Q: A lysine stands out on a largely hydrophobic helix of the target, a GAF domain-containing protein from Paraglaciecola. How does the starting miniprotein binder meet it?

Target: MLNKLNIDDFELYLFNPRNKTLAITAAFTEKQPILLDLLVIPDITLGEGLIGKAAKSLVAQSIEDLRLNSDVEQNKSYNLSAFIVPIVTDDKLIGVIYCASKMVAAFTLQLQKSLNTISSITAIKMEKIGQ

Starting binder: SDREELLPLVVPDSEGNRFLVRVYVDDDGRLSAEIIDLDDSGVDLEALKDRLEENLNETREEAEAEGVDMTFFLLAIPAVIVEVIFSRNQQ

A: That lysine, Lys125, forms a salt bridge with Glu62 in the binder's first helix. The binder's second helix lies along a nonpolar surface, and its first strand reaches target Met1, Phe28 and Pro33. All structures and outcomes here are computed, not measured. Each design is compared with the reference, the best design so far.

Q: Does D69P show enhanced affinity over the starting binder?

A: Yes, predicted affinity is enhanced, and this becomes the reference. Asp69, in the loop before the second helix, has no steady contact. Proline grazes target Ser114, and binder Val68 now rests there too. A stiffer loop may be the reason.

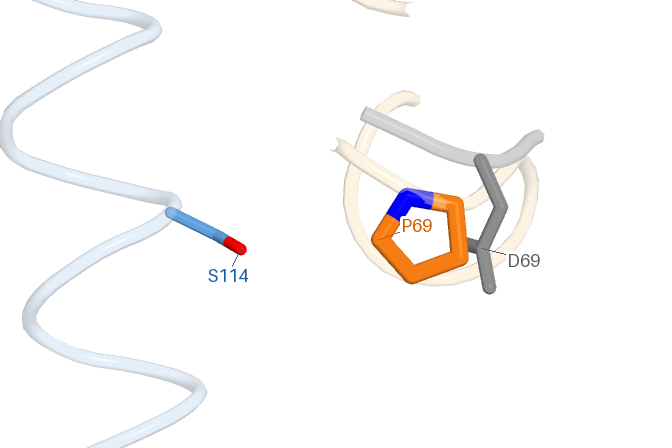
D69P near target Ser114, with the old side chain gray, the new one orange and target residues blue. In every panel, a dashed line is a polar contact in that particular model; the text goes by what most predictions agree on, which may be fewer bonds.

Q: Is my colleague right that E62S+A76F binds more poorly than the reference?

A: Yes, far more poorly in the prediction. Ser62 gives up the salt bridge to target Lys125. In the second helix, Ala76 touches target Ile118, while phenylalanine also reaches Ile97, Leu115, Ser119 and Thr122. Binder Ala79 loses target Thr122, so the ring may wedge the surfaces apart, though neither mutation is isolated.

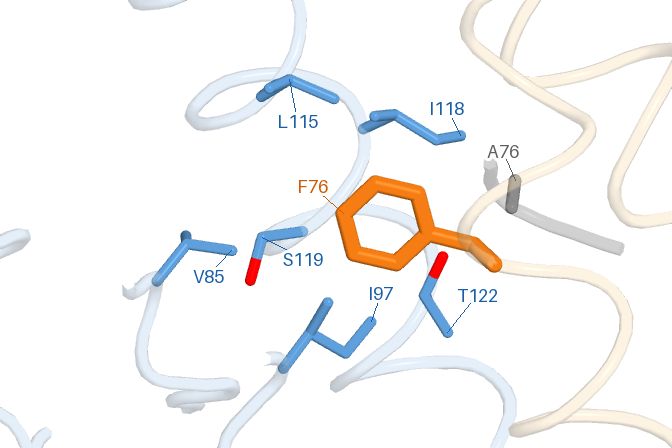
A76F among target Ile97, Leu115, Ile118, Ser119 and Thr122.

Q: Does V68Y+P69V improve binding, or is it a liability?

A: It is a large predicted liability. Val68 covers target Ser114, Thr117 and Ile118; tyrosine keeps just Thr117, adding a hydrogen bond to it. Val69 makes no steady contact. The loop probably fits less snugly, through either mutation or both.

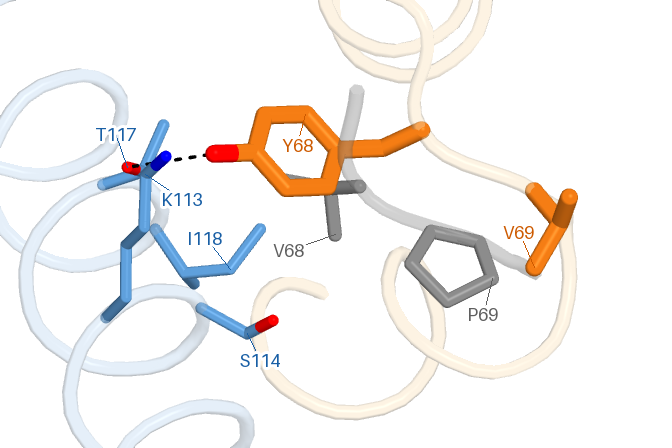
V68Y+P69V near target Ser114, Thr117 and Ile118.

Q: True or false: relative to the reference, F72L would favor binding.

A: False; it is expected to disfavor binding greatly. Phe72, early in the second helix, spans target Leu5, Gln110, Leu111 and Ser114. Leucine retains only Leu5 and Ser114, apparently too small to fill the space of the ring.

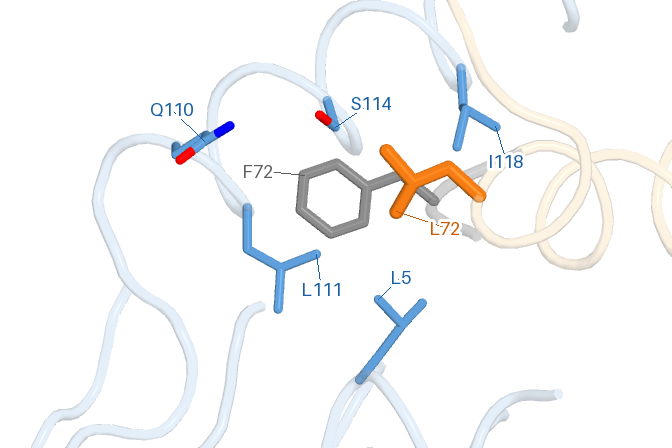
F72L with target Leu5, Gln110, Leu111 and Ser114.

Q: Does S87L impair binding?

A: No, it improves predicted binding and is carried forward. Ser87, late in the second helix, lies against target Ile129. Leucine instead meets Leu14 and Met126, nonpolar partners that plausibly suit it better than they would a small hydroxyl group.

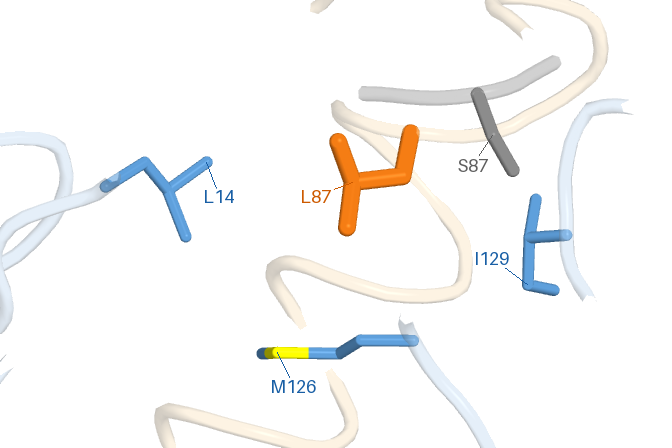
S87L with target Leu14, Met126 and Ile129.

Q: True or false: E62P changes binding very little.

A: False; modelled binding deteriorates. Proline keeps glutamate's contact with target Ile121 but loses the Lys125 salt bridge, while binder Asn55 gains a hydrogen bond to that lysine. Proline lacks a backbone amide hydrogen and may disturb the first helix.

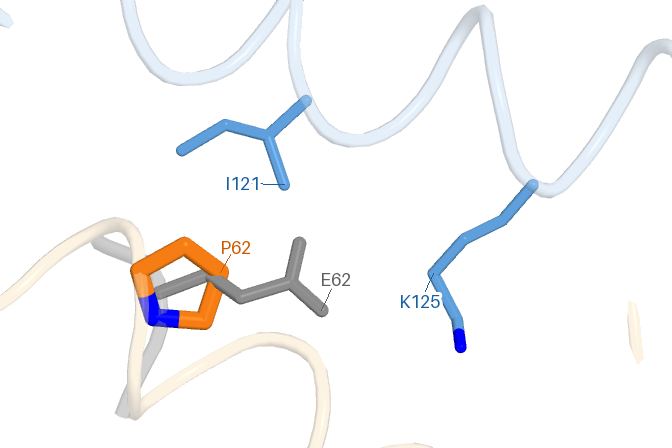
E62P beside target Ile121 and Lys125.

Q: Does L6I show enhanced affinity over the reference?

A: No, predicted affinity is comparable, so leucine stays. In the first strand, Leu6 only brushes target Leu2, and isoleucine has no steady contact. There seems little to lose in this conservative swap.

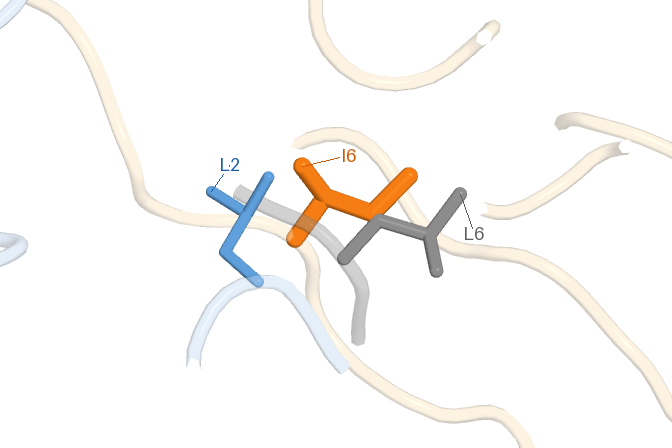
L6I near target Leu2.

Q: My colleague thinks T59F+E83Y binds more poorly than the reference. Is that so?

A: No, it is predicted to bind more strongly and becomes the reference. In the first helix, Thr59 touches target Lys125, whereas phenylalanine covers Ile118, Ile121 and Thr122. In the second, Tyr83 keeps glutamate's partners, target Lys125 and Ile129, and adds Met126. Both rings probably bury nonpolar surface, but their contributions cannot be separated.

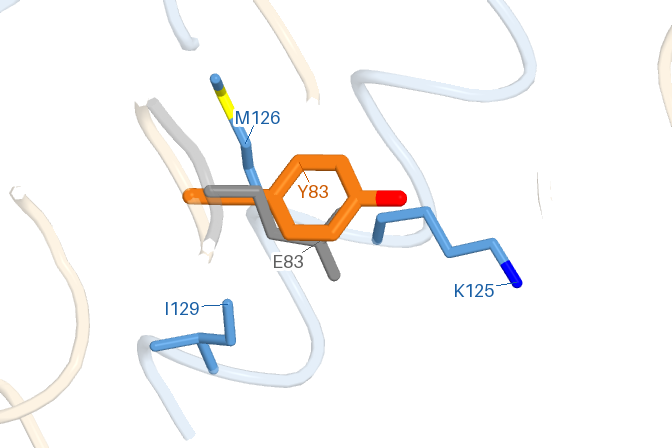
E83Y with target Lys125, Met126 and Ile129.

Q: Is L9V an improvement or a liability?

A: Neither; it is computed to be neutral and is not kept. Leu9, in the first strand, rests on target Phe28, while the shorter valine just skims Ala26 and Pro33. The Phe28 contact therefore looks dispensable here.

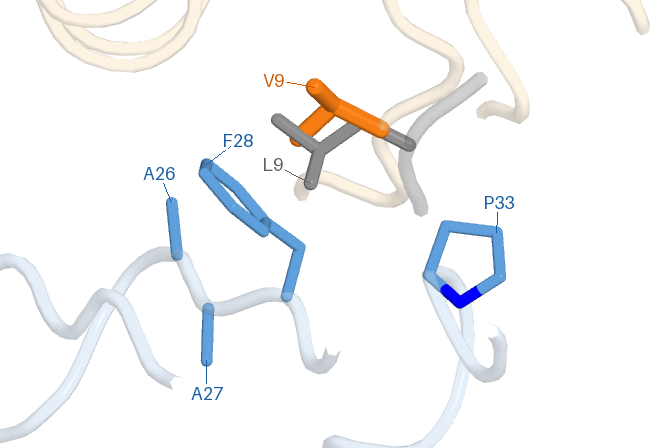
L9V near target Ala26, Phe28 and Pro33.

Q: True or false: L6S+L9Q would favor binding.

A: False; predicted binding is far weaker. Ser6 loses leucine's contact with target Met1, although Gln9 still lies on Phe28. The binder shifts position, and its Thr71 and Phe72 lose target Leu5 and Gln110, respectively. Making this strand more polar may unsettle the whole fit, with neither mutation singled out.

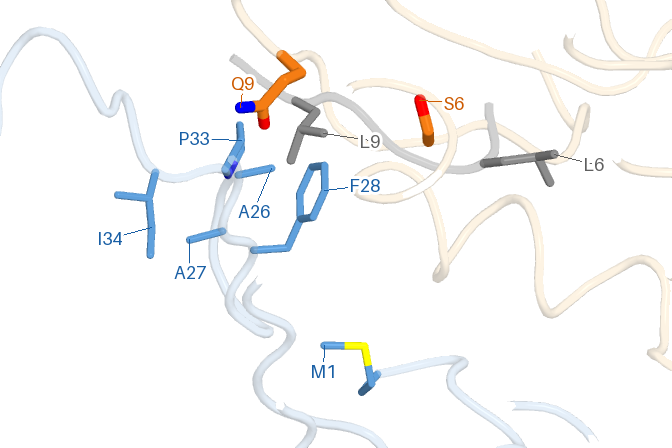
L6S+L9Q near target Met1, Phe28 and Pro33.

Q: Does A63E impair binding?

A: Yes, modelled binding is impaired. Ala63, in the first helix, lightly touches target Ile121, and glutamate grazes both that and Ile118. A charge is probably unwelcome beside these isoleucines.

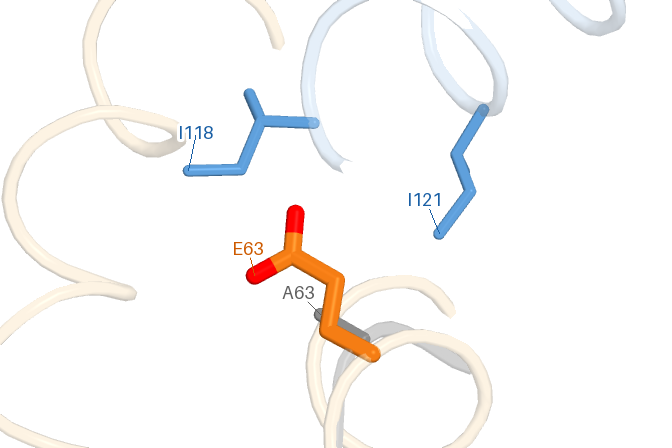
A63E beside target Ile118 and Ile121.

Q: True or false: E4R+T71E changes binding very little.

A: True in the prediction, and the reference stands. Strand position 4 just brushes target Met1 with either charge. In the second helix, Glu71 has a lighter contact with target Leu5 than threonine has. Both positions seem peripheral enough to accept these charges.

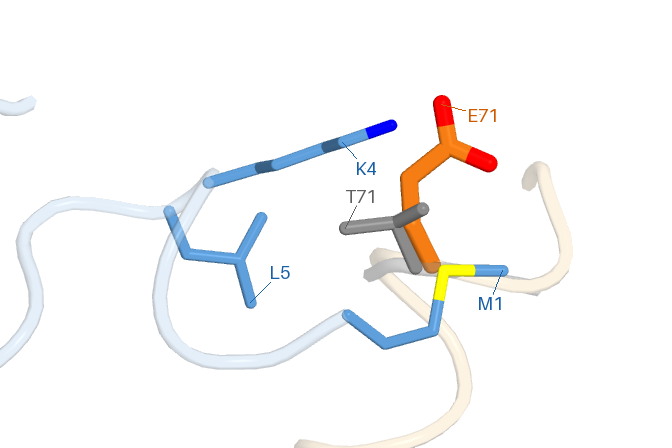
T71E near target Met1, Lys4 and Leu5.

Q: Does A79Q show enhanced affinity over the reference?

A: No, expected affinity is comparable, so alanine stays. Midway along the second helix, glutamine keeps alanine's contact with target Thr122 and adds Leu12 and Ile97. The cost of burying a polar amide may cancel the extra packing.

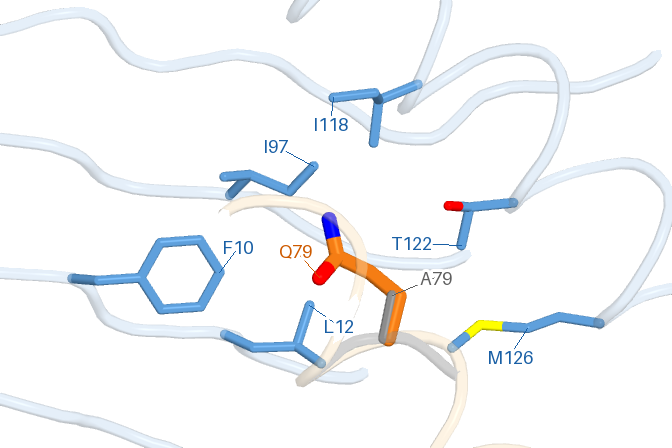
A79Q among target Leu12, Ile97 and Thr122.

Q: Does E62A bind more poorly than the reference, as my colleague suspects?

A: No, predicted binding is comparable, and the reference is unchanged. Alanine trades the salt bridge with target Lys125 for contact with Ile121. The bridge thus seems optional, at least now, which suggests that the earlier proline hurt through its backbone.

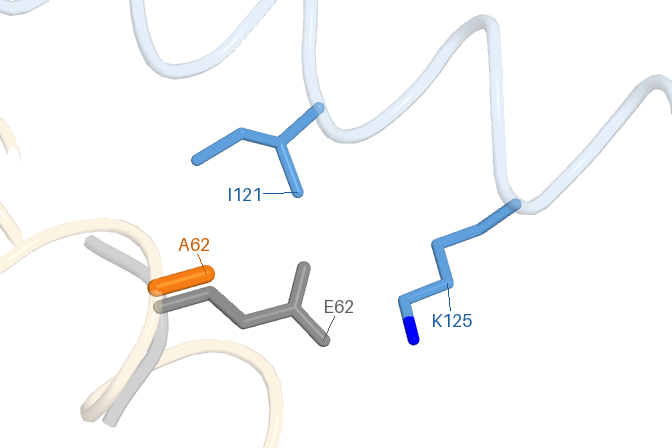
E62A beside target Ile121 and Lys125.

Q: Does P69D improve binding, or is it a liability?

A: Neither; this reversal is neutral in the prediction, and proline is retained. Proline skims target Gln110 and Ser114, while aspartate has no steady contact. Its earlier advantage does not reappear, perhaps because the mutations adopted since then hold the binder well enough.

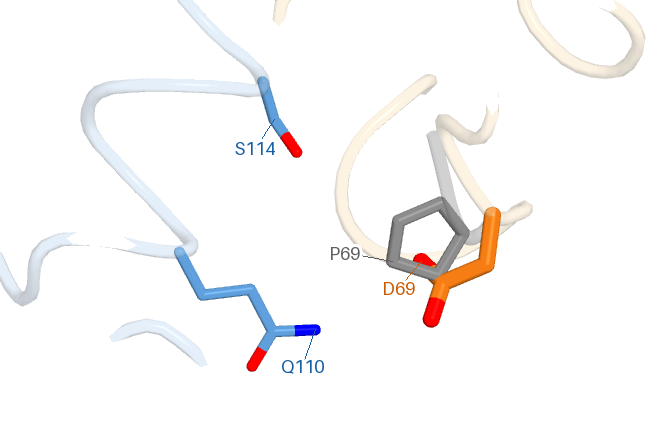
P69D near target Gln110 and Ser114.

Q: True or false: L6K would favor binding.

A: False; it is predicted to disfavor binding. Leu6 rests on target Met1, which lysine hardly reaches, and binder Met70 and Leu74 lose target Met1 and Leu2, respectively. Since isoleucine is tolerated without steady contact, nonpolar character may matter more here than direct packing.

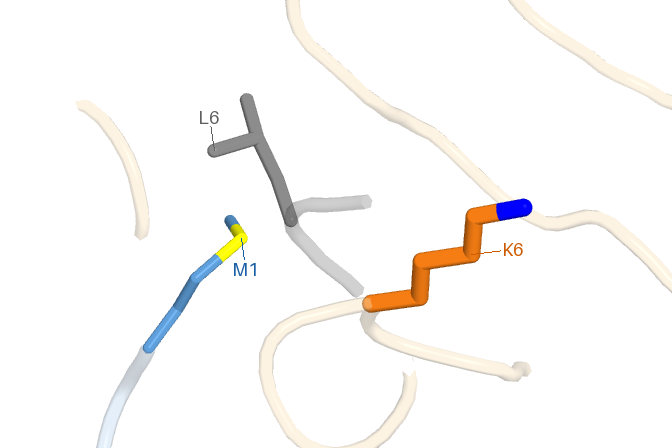
L6K beside target Met1.

Q: Does F72Y impair binding?

A: No; computed binding is left intact, with no gain to displace phenylalanine. Tyrosine preserves the contacts with target Leu5, Gln110, Leu111 and Ser114. Set against the leucine result, this suggests that the aromatic ring is what counts.

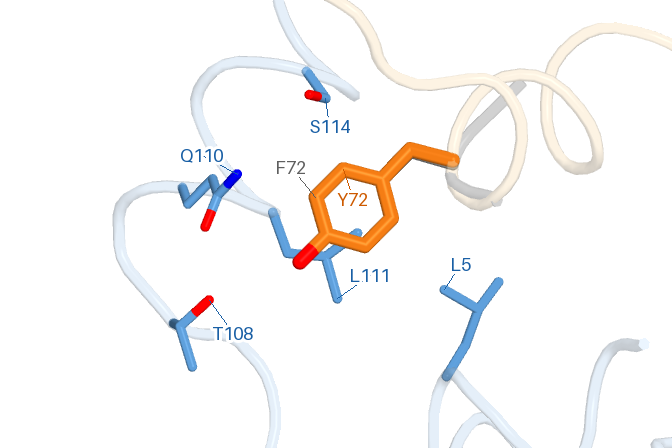
F72Y with target Leu5, Gln110, Leu111 and Ser114.

Q: Which design is best overall?

A: The one carrying T59F+D69P+E83Y+S87L. It is predicted to bind far better than the start, with a confidently modelled interface.

Final binder: SDREELLPLVVPDSEGNRFLVRVYVDDDGRLSAEIIDLDDSGVDLEALKDRLEENLNEFREEAEAEGVPMTFFLLAIPAVIVYVIFLRNQQ

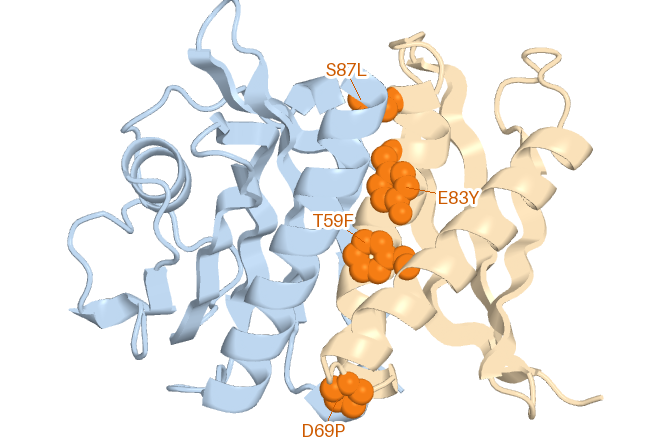
The final complex, target pale blue and binder pale orange, with side chains that differ from the start as orange spheres.

Q: What does this target want from a binder?

A: The predictions favor broad nonpolar coverage, chiefly from the binder's second helix. They call for an aromatic ring at 72, against target Leu5 and Leu111, and favor leucine at 87, against Leu14 and Met126. Phe59 and Tyr83, assessed only as a pair, cover the target helix from Ile118 to Ile129. Binder Leu75, Val82 and Phe86 also line the interface but are never varied. Position 6 does best nonpolar, while Pro69 helps only in the early context and the Glu62 salt bridge appears optional.

The predictions disfavor leucine at 72, proline at 62, glutamate at 63 and lysine at 6. From paired mutations alone, they also caution against bulky rings at 68 or 76 and polar residues at both 6 and 9. Extra contacts are not enough: each side chain has to suit the size and chemistry of its spot.